# Substitutions in a nanobody against a DUF2526 domain-containing protein

Target, a DUF2526 domain-containing protein: MSHLEEVVTRVDAAIKESVIAHMNELLVELSNDPELSREDRYTQQQRLRNTIAHHGRHHQEEVEARREQLTKNGTIL

Starting nanobody (VHH): QVQLQESGGGLVQAGGSLKLSCTASGLGGIPEYMGWFRQIARKKREFVASIFISNNVTNYLDSVKGRFIISRDDAKNTLYLQMNSLKPEDTAVYYCAAFVLGPDGDPYGWAVYWGQGTQVTVSS

Predicted structure:
Amino acid sequence: MSHLEEVVTRVDAAIKESVIAHMNELLVELSNDPELSREDRYTQQQRLRNTIAHHGRHHQEEVEARREQLTKNGTIL
Amino acid sequence: QVQLQESGGGLVQAGGSLKLSCTASGLGGIPEYMGWFRQIARKKREFVASIFISNNVTNYLDSVKGRFIISRDDAKNTLYLQMNSLKPEDTAVYYCAAFVLGPDGDPYGWAVYWGQGTQVTVSS
């Protein structure tokens, strides 16, 4: 199995597992991977990044809906 | 040149609180998101929390949810981590991280930048 094939398998598994901490940690690990080409690294990191973004957005939307119109107008918190 | 500077670490008793800060400069691009990782000696860095810059969506390590709050102050270009109800297992070096797409116009350039770390020690 090539190194790229191994990495793709790990990214697939991490996305299927859907644990935020593990996906972020793999994203960092790939940033330091000397055996991936820049394009292959970018492609796999983008898969993780997109999954992380959608996971967090759905949770945030559920919390906000439950708390009615929780808004942070003019405040970054 | 990118600089991330953490502060706010220290020694605190279990149950106490600390607020970490991270000031960023020279990123060269707009970060996709920023976050906090922590490291116990000789172990891999563990994800703690992240915040997406465009929409303030946050993510947390399950064991810190409800105790830690990540936030930003855009005017000060500063990332925060409010740490409440601290436990001895939270003892670690805490690192600020910035995830930047395309620094210097590189279309394949996902870069992770790190601060120097700040020690947090929670005594029982």

The site is helical. Target I20 to S31 lie mainly against the nanobody's framework and its CDR1 and CDR3 loops, target R38 to R49 mainly against CDR3, and target I52 to G56 against CDR2. Residues are numbered sequentially along each chain, without an antibody scheme.

All structures and binding effects here are computed, and none has been measured. Every substitution is in the nanobody, and each mutant is compared with the baseline, the best design up to that point.

## 1. V57E

V57, in CDR2, rests against target G56. With glutamate here, predicted affinity is lower. E57 keeps that contact and hydrogen-bonds to the backbone of target R57, but nanobody Y33 loses target L27. The new bond may not repay the cost of drawing a charge out of water.

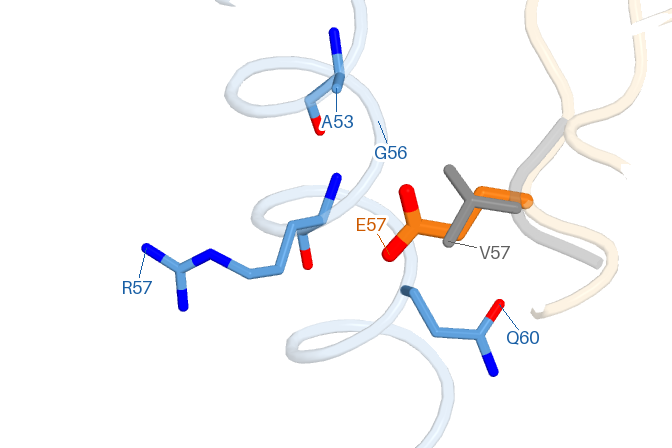
V57E near target G56 and R57, with the old side chain gray, the new one orange and target residues blue. Throughout, dashed lines are the polar contacts of just the one model drawn; the text follows the consensus of the predictions, so the two can differ.

## 2. F52L/Y108D

F52, in CDR2, covers target I52 and A53, while Y108, in CDR3, lies against target R38, E39 and Y42. The double mutant is far less likely to bind, by the model, and has no reliable pose. Two aromatic rings disappear together, so neither substitution can be blamed alone.

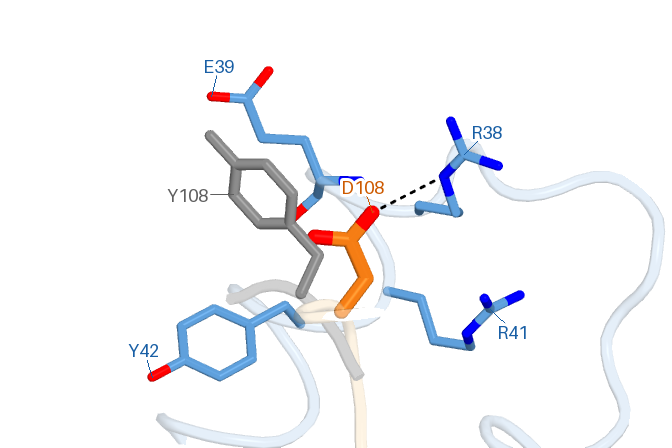
Y108D with target R38, E39, R41 and Y42.

## 3. W110A

W110, in CDR3, spreads across target Y42, Q45 and R49 and hydrogen-bonds to target Q46. The alanine mutant underperforms in silico. Its placement is uncertain, probably because a methyl group leaves most of this broad surface uncovered.

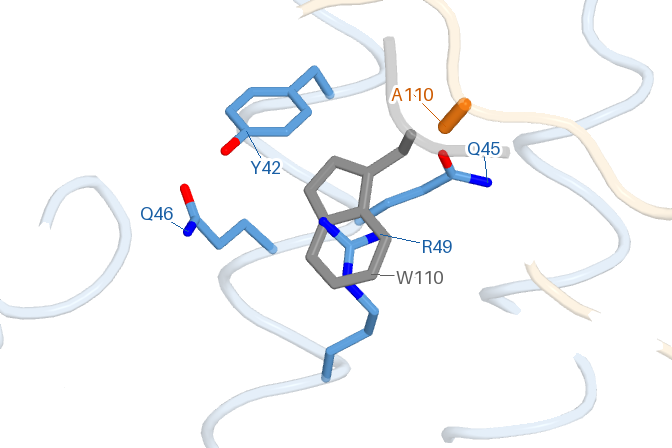
W110A with target Y42, Q45, Q46 and R49.

## 4. F52K

Lysine replaces the CDR2 ring that covers target I52 and A53. Predicted affinity is much lower, and no dependable complex emerges. A charged amine likely suits this nonpolar patch poorly, especially with the positive target R49 nearby.

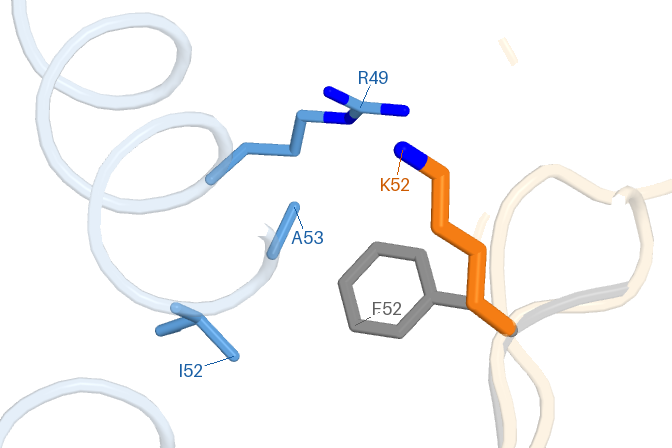
F52K overlaid on the baseline pose, with target R49, I52 and A53.

## 5. E32S

E32, in CDR1, forms a salt bridge with target R49. Serine makes the nanobody less likely to bind, by the model. Short and neutral, S32 only grazes the arginine, which suggests that the charge pairing is useful.

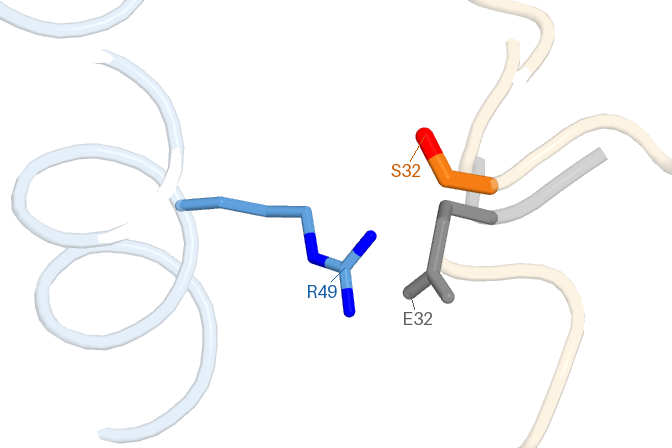
E32S with target R49.

## 6. G109S

G109, in CDR3, has no lasting contact with the target. This mutant outperforms the baseline in silico, and G109S is carried forward. S109 merely brushes target Y42, too little to explain the gain. Since serine allows fewer backbone shapes than glycine, it may steady the loop beside nanobody W110.

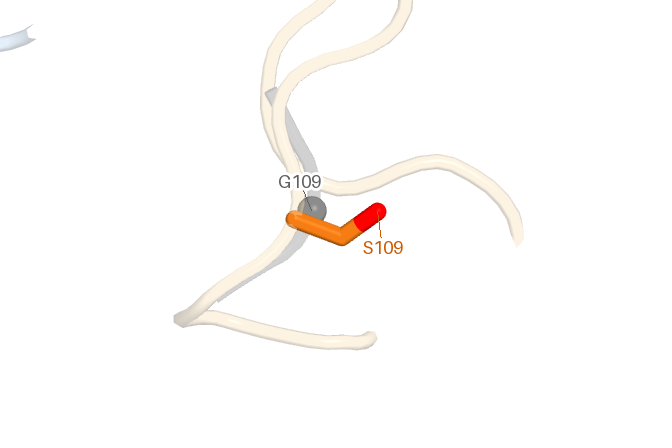
G109S, with no target residue close enough to draw.

## 7. D106E

D106, in CDR3, pairs its charge with target R38. Lengthening it to glutamate leaves predicted affinity about the same, so the baseline stands. E106 retains the salt bridge, although nanobody V57 slips off target G56. The flexible arginine can apparently meet either acid.

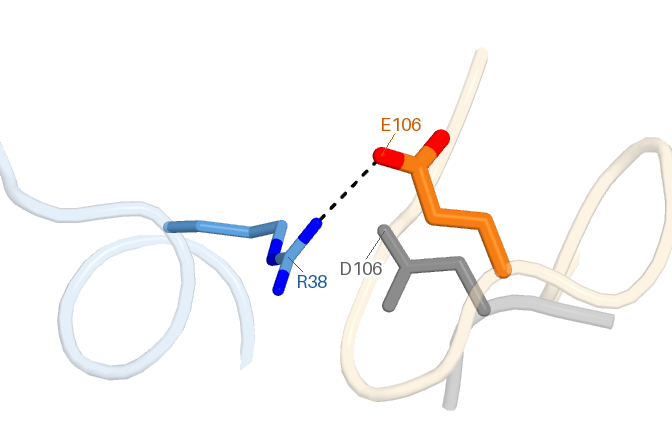
D106E with target R38.

## 8. V112N

V112, in CDR3, makes only glancing contact with target S31. With asparagine, the nanobody underperforms by a wide margin in silico and cannot be placed reliably. So slight a contact does not explain the drop. Valine may support the loop's structure or help exclude water from the neighboring nonpolar surface.

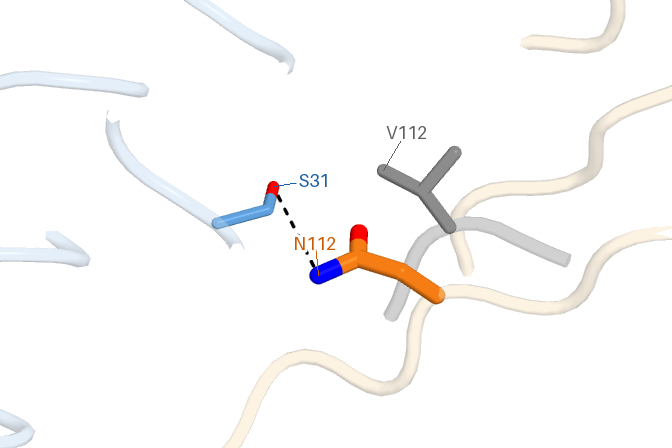
V112N with target S31.

## 9. F99Y

F99, in CDR3, sits on target L27 and V28. Adding a hydroxyl makes the nanobody much less likely to bind, by the model, and leaves its pose unresolved. The hydroxyl plausibly crowds this hydrophobic spot or is buried without a hydrogen-bond partner.

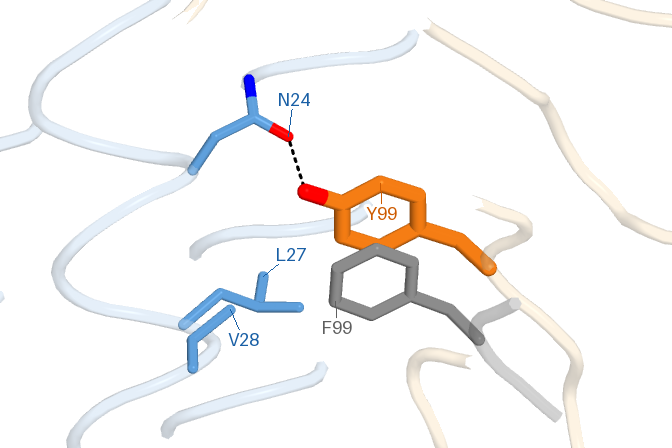
F99Y with target N24, L27 and V28.

## 10. W110I

In this baseline, W110 contacts target Y42, Q45, Q46 and R49, with a hydrogen bond to Q46. The isoleucine mutant performs about equally in silico and is not kept. I110 still reaches the first three residues but gives up R49 and the hydrogen bond, and nanobody Y33 loses target L27. A branched hydrophobic side chain seems to supply enough of the packing that alanine could not.

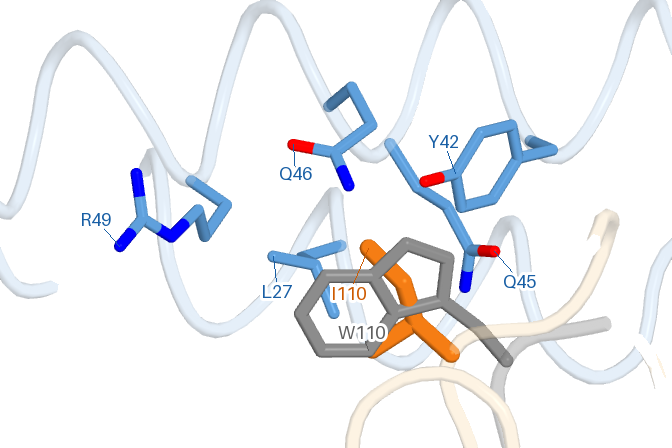
W110I with target L27, Y42, Q45, Q46 and R49.

## 11. Y108P

Y108 currently leans on target E39 and Y42. Predicted affinity is essentially unchanged with proline, and tyrosine stays. P108 holds on to Y42 and nanobody P107 picks up E39, while the salt bridge from nanobody D106 to target R38 disappears. The loop appears able to trade contacts here, so neither the ring nor that bridge looks indispensable in this setting.

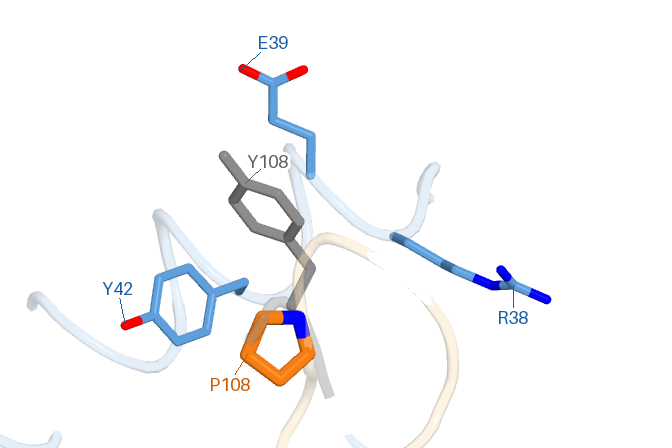
Y108P with target R38, E39 and Y42.

## 12. E32D/F99L

E32 forms the salt bridge with target R49, and F99 covers target L27 and V28. With both side chains made smaller, predicted affinity is higher, and this mutant becomes the baseline.

D32 keeps the bridge and also packs against R49, while L99 retains only L27. Elsewhere, nanobody F37 gains target E25 and nanobody V112 gains target V28, whereas nanobody Y33 and L101 lose target L27 and Y42, respectively. Smaller residues of the same character may let the surfaces settle together better, but the credit cannot be divided between the substitutions.

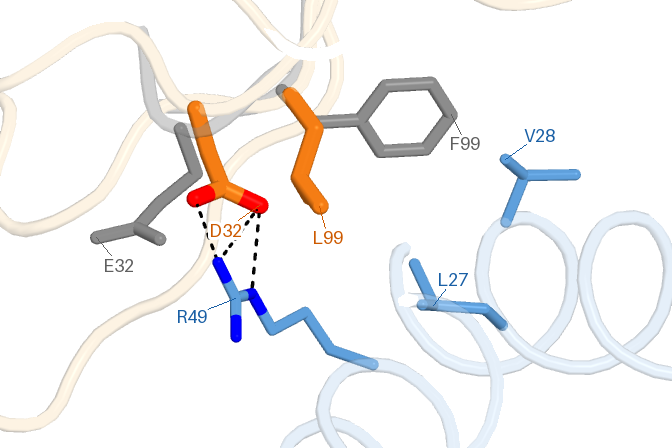
E32D/F99L with target L27, V28 and R49.

## 13. P107R

P107, in CDR3, just skims target Y42. The arginine mutant is far less likely to bind, by the model. R107 finds no consistent partner, and nanobody Y33 gains packing against target N24. These contacts do not account for the loss, which may reflect the removal of proline's restraint on the loop.

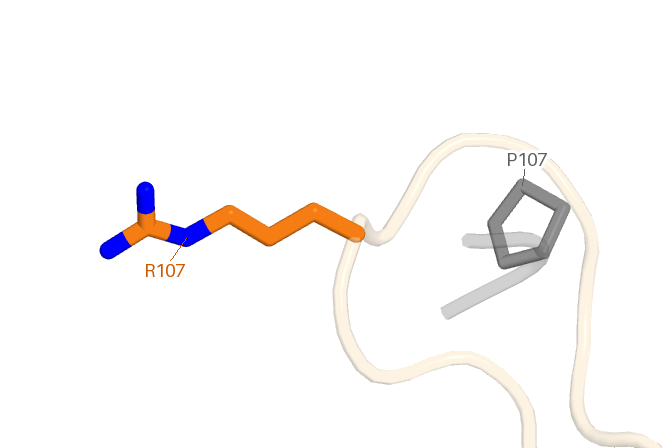
P107R with the baseline overlaid on the mutant's pose, and no target residue close enough to draw.

## 14. V57L/Y108F

V57 touches target G56, and Y108 now packs only against target Y42. Despite the conservative chemistry, predicted affinity is much lower. The nanobody adopts a different pose, with L57 making no stable contact and F108 moving to target N50 and A53. Either the longer side chain or the missing hydroxyl could disfavor the original arrangement, and this pair does not separate them.

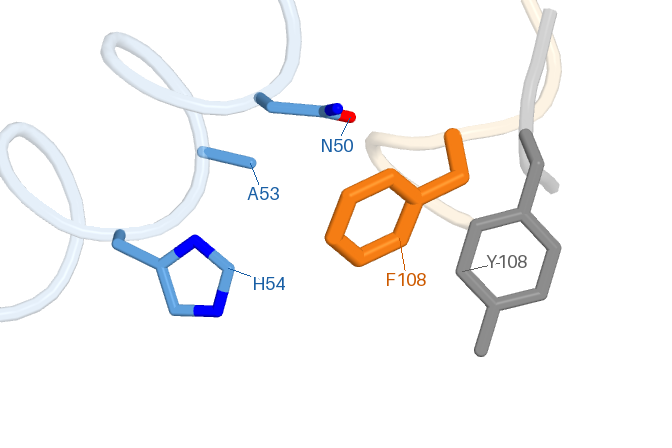
Y108F with target N50, A53 and H54, the baseline overlaid on the mutant's pose.

## 15. F52E/W110Y

F52 covers target I52 and A53, and W110 spans target Y42, Q45, Q46 and R49. This pair underperforms heavily in silico, yielding no trustworthy pose. Charge on the nonpolar patch is a reasonable suspect, given F52K, but W110Y may also contribute.

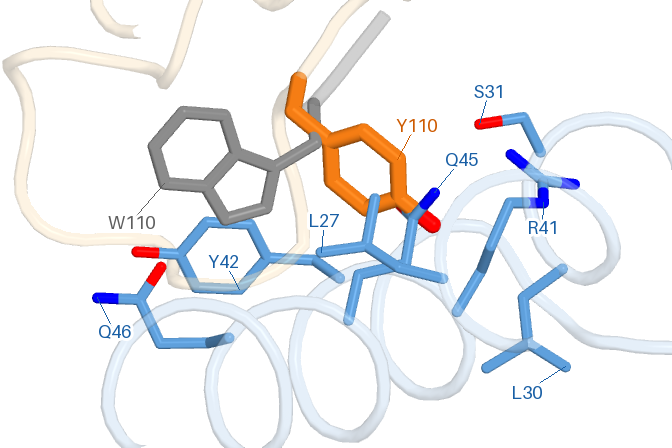
W110Y overlaid on the baseline pose, with target residues including Y42, Q45 and Q46.

## 16. Y33W

Y33, in CDR1, hydrogen-bonds to target N24. Tryptophan makes the nanobody more likely to bind, by the model, and joins the baseline. W33 gives up that bond and packs against target V28, the residue that lost its contact with nanobody position 99 in the E32D/F99L mutant. Covering this hydrophobic side chain with a larger ring is probably worth more than the polar contact.

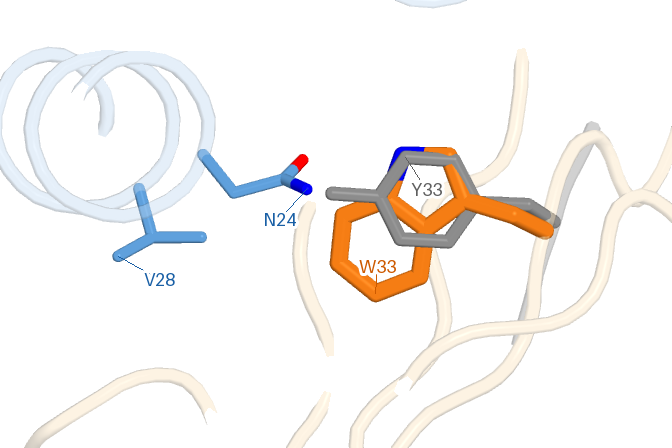
Y33W with target N24 and V28.

## 17. W110F

W110 still lies across target Y42, Q45, Q46 and R49, hydrogen-bonding to Q46. With phenylalanine, predicted affinity is lower. The pose changes, and F110 contacts target L27, Y42, Q45 and R49 but misses Q46. Isoleucine was tolerated without the hydrogen bond in an earlier baseline, so shape may matter more here than that bond or aromatic character.

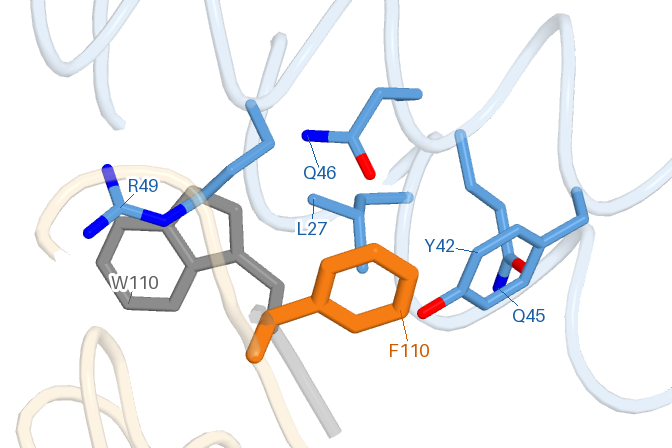
W110F with target L27, Y42, Q45, Q46 and R49, the baseline overlaid on the mutant's pose.

## 18. D106G/Y108P

D106 pairs with target R38, and Y108 rests on target Y42. Replacing both makes the nanobody far less likely to bind, by the model, with no convincing pose. Y108P alone was neutral even though it broke the salt bridge, so the missing charge is an incomplete explanation. Glycine may loosen the loop, or proline may fit this later baseline less well.

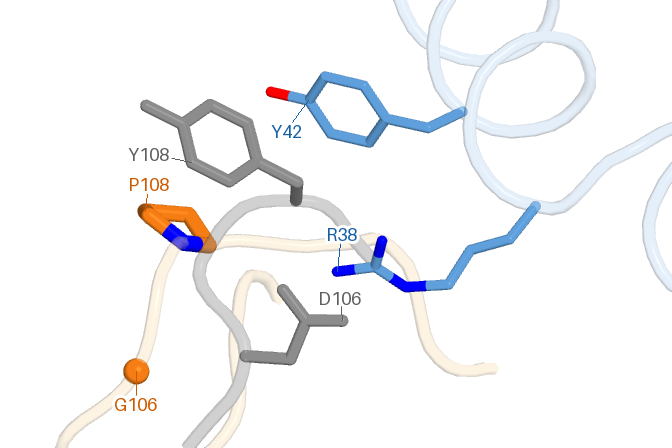
D106G/Y108P overlaid on the baseline pose, with target R38 and Y42.

## 19. P107R

P107, still in faint contact with target Y42, is replaced in the baseline that now carries W33. Predicted affinity is again much lower. R107 only grazes Y42, and the pose shifts: nanobody Y108 leaves Y42, while nanobody W33 hydrogen-bonds to target N24 and nanobody F52 reaches target R49. A large loss in both backgrounds suggests that proline shapes the loop, though added positive charge near target R38 could also be responsible.

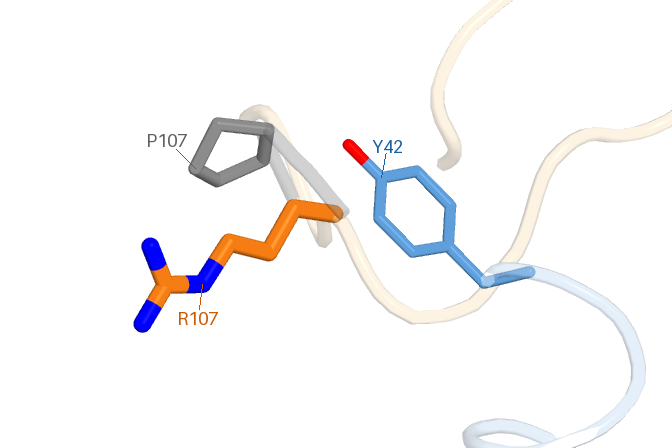
P107R with target Y42.

## What this target wants from a binder

The best design carries E32D/Y33W/F99L/G109S. It has a confidently modelled interface and far outperforms the starting nanobody in silico.

Final sequence: QVQLQESGGGLVQAGGSLKLSCTASGLGGIPDWMGWFRQIARKKREFVASIFISNNVTNYLDSVKGRFIISRDDAKNTLYLQMNSLKPEDTAVYYCAALVLGPDGDPYSWAVYWGQGTQVTVSS

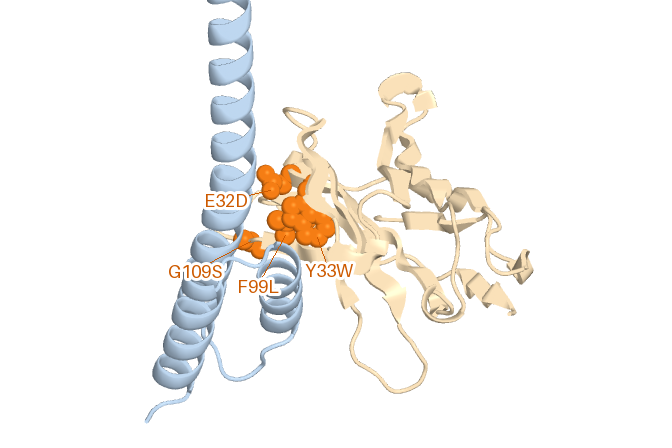
The final complex, with the target pale blue, the nanobody pale orange and side chains that differ from the start as orange spheres.

The predictions favor hydrophobic cover for target L27 and V28. Nanobody L99 meets L27, while W33, F37, V112 and W114 gather around V28. Nanobody F47 covers target I20, A21, N24 and E25, although it was never varied. Near the other end of the site, the model prefers nanobody F52 on target I52 and A53, and V57 against target G56.

The target surface from Y42 to R49 appears to need a sizeable, well-fitting side chain at nanobody position 110, where tryptophan is retained and isoleucine was comparable. An acid at nanobody position 32 is favored opposite target R49. Either acid serves at position 106 opposite target R38, though that bridge seems less critical. Within CDR3, the predictions favor P107 and S109, perhaps for loop shape, since neither makes much contact.

The predictions argue against charge at nanobody positions 52 and 57, the more polar Y99 and N112, arginine at 107, and alanine or phenylalanine at 110. They also suggest that an added hydrogen bond can be worth less than well-placed nonpolar packing.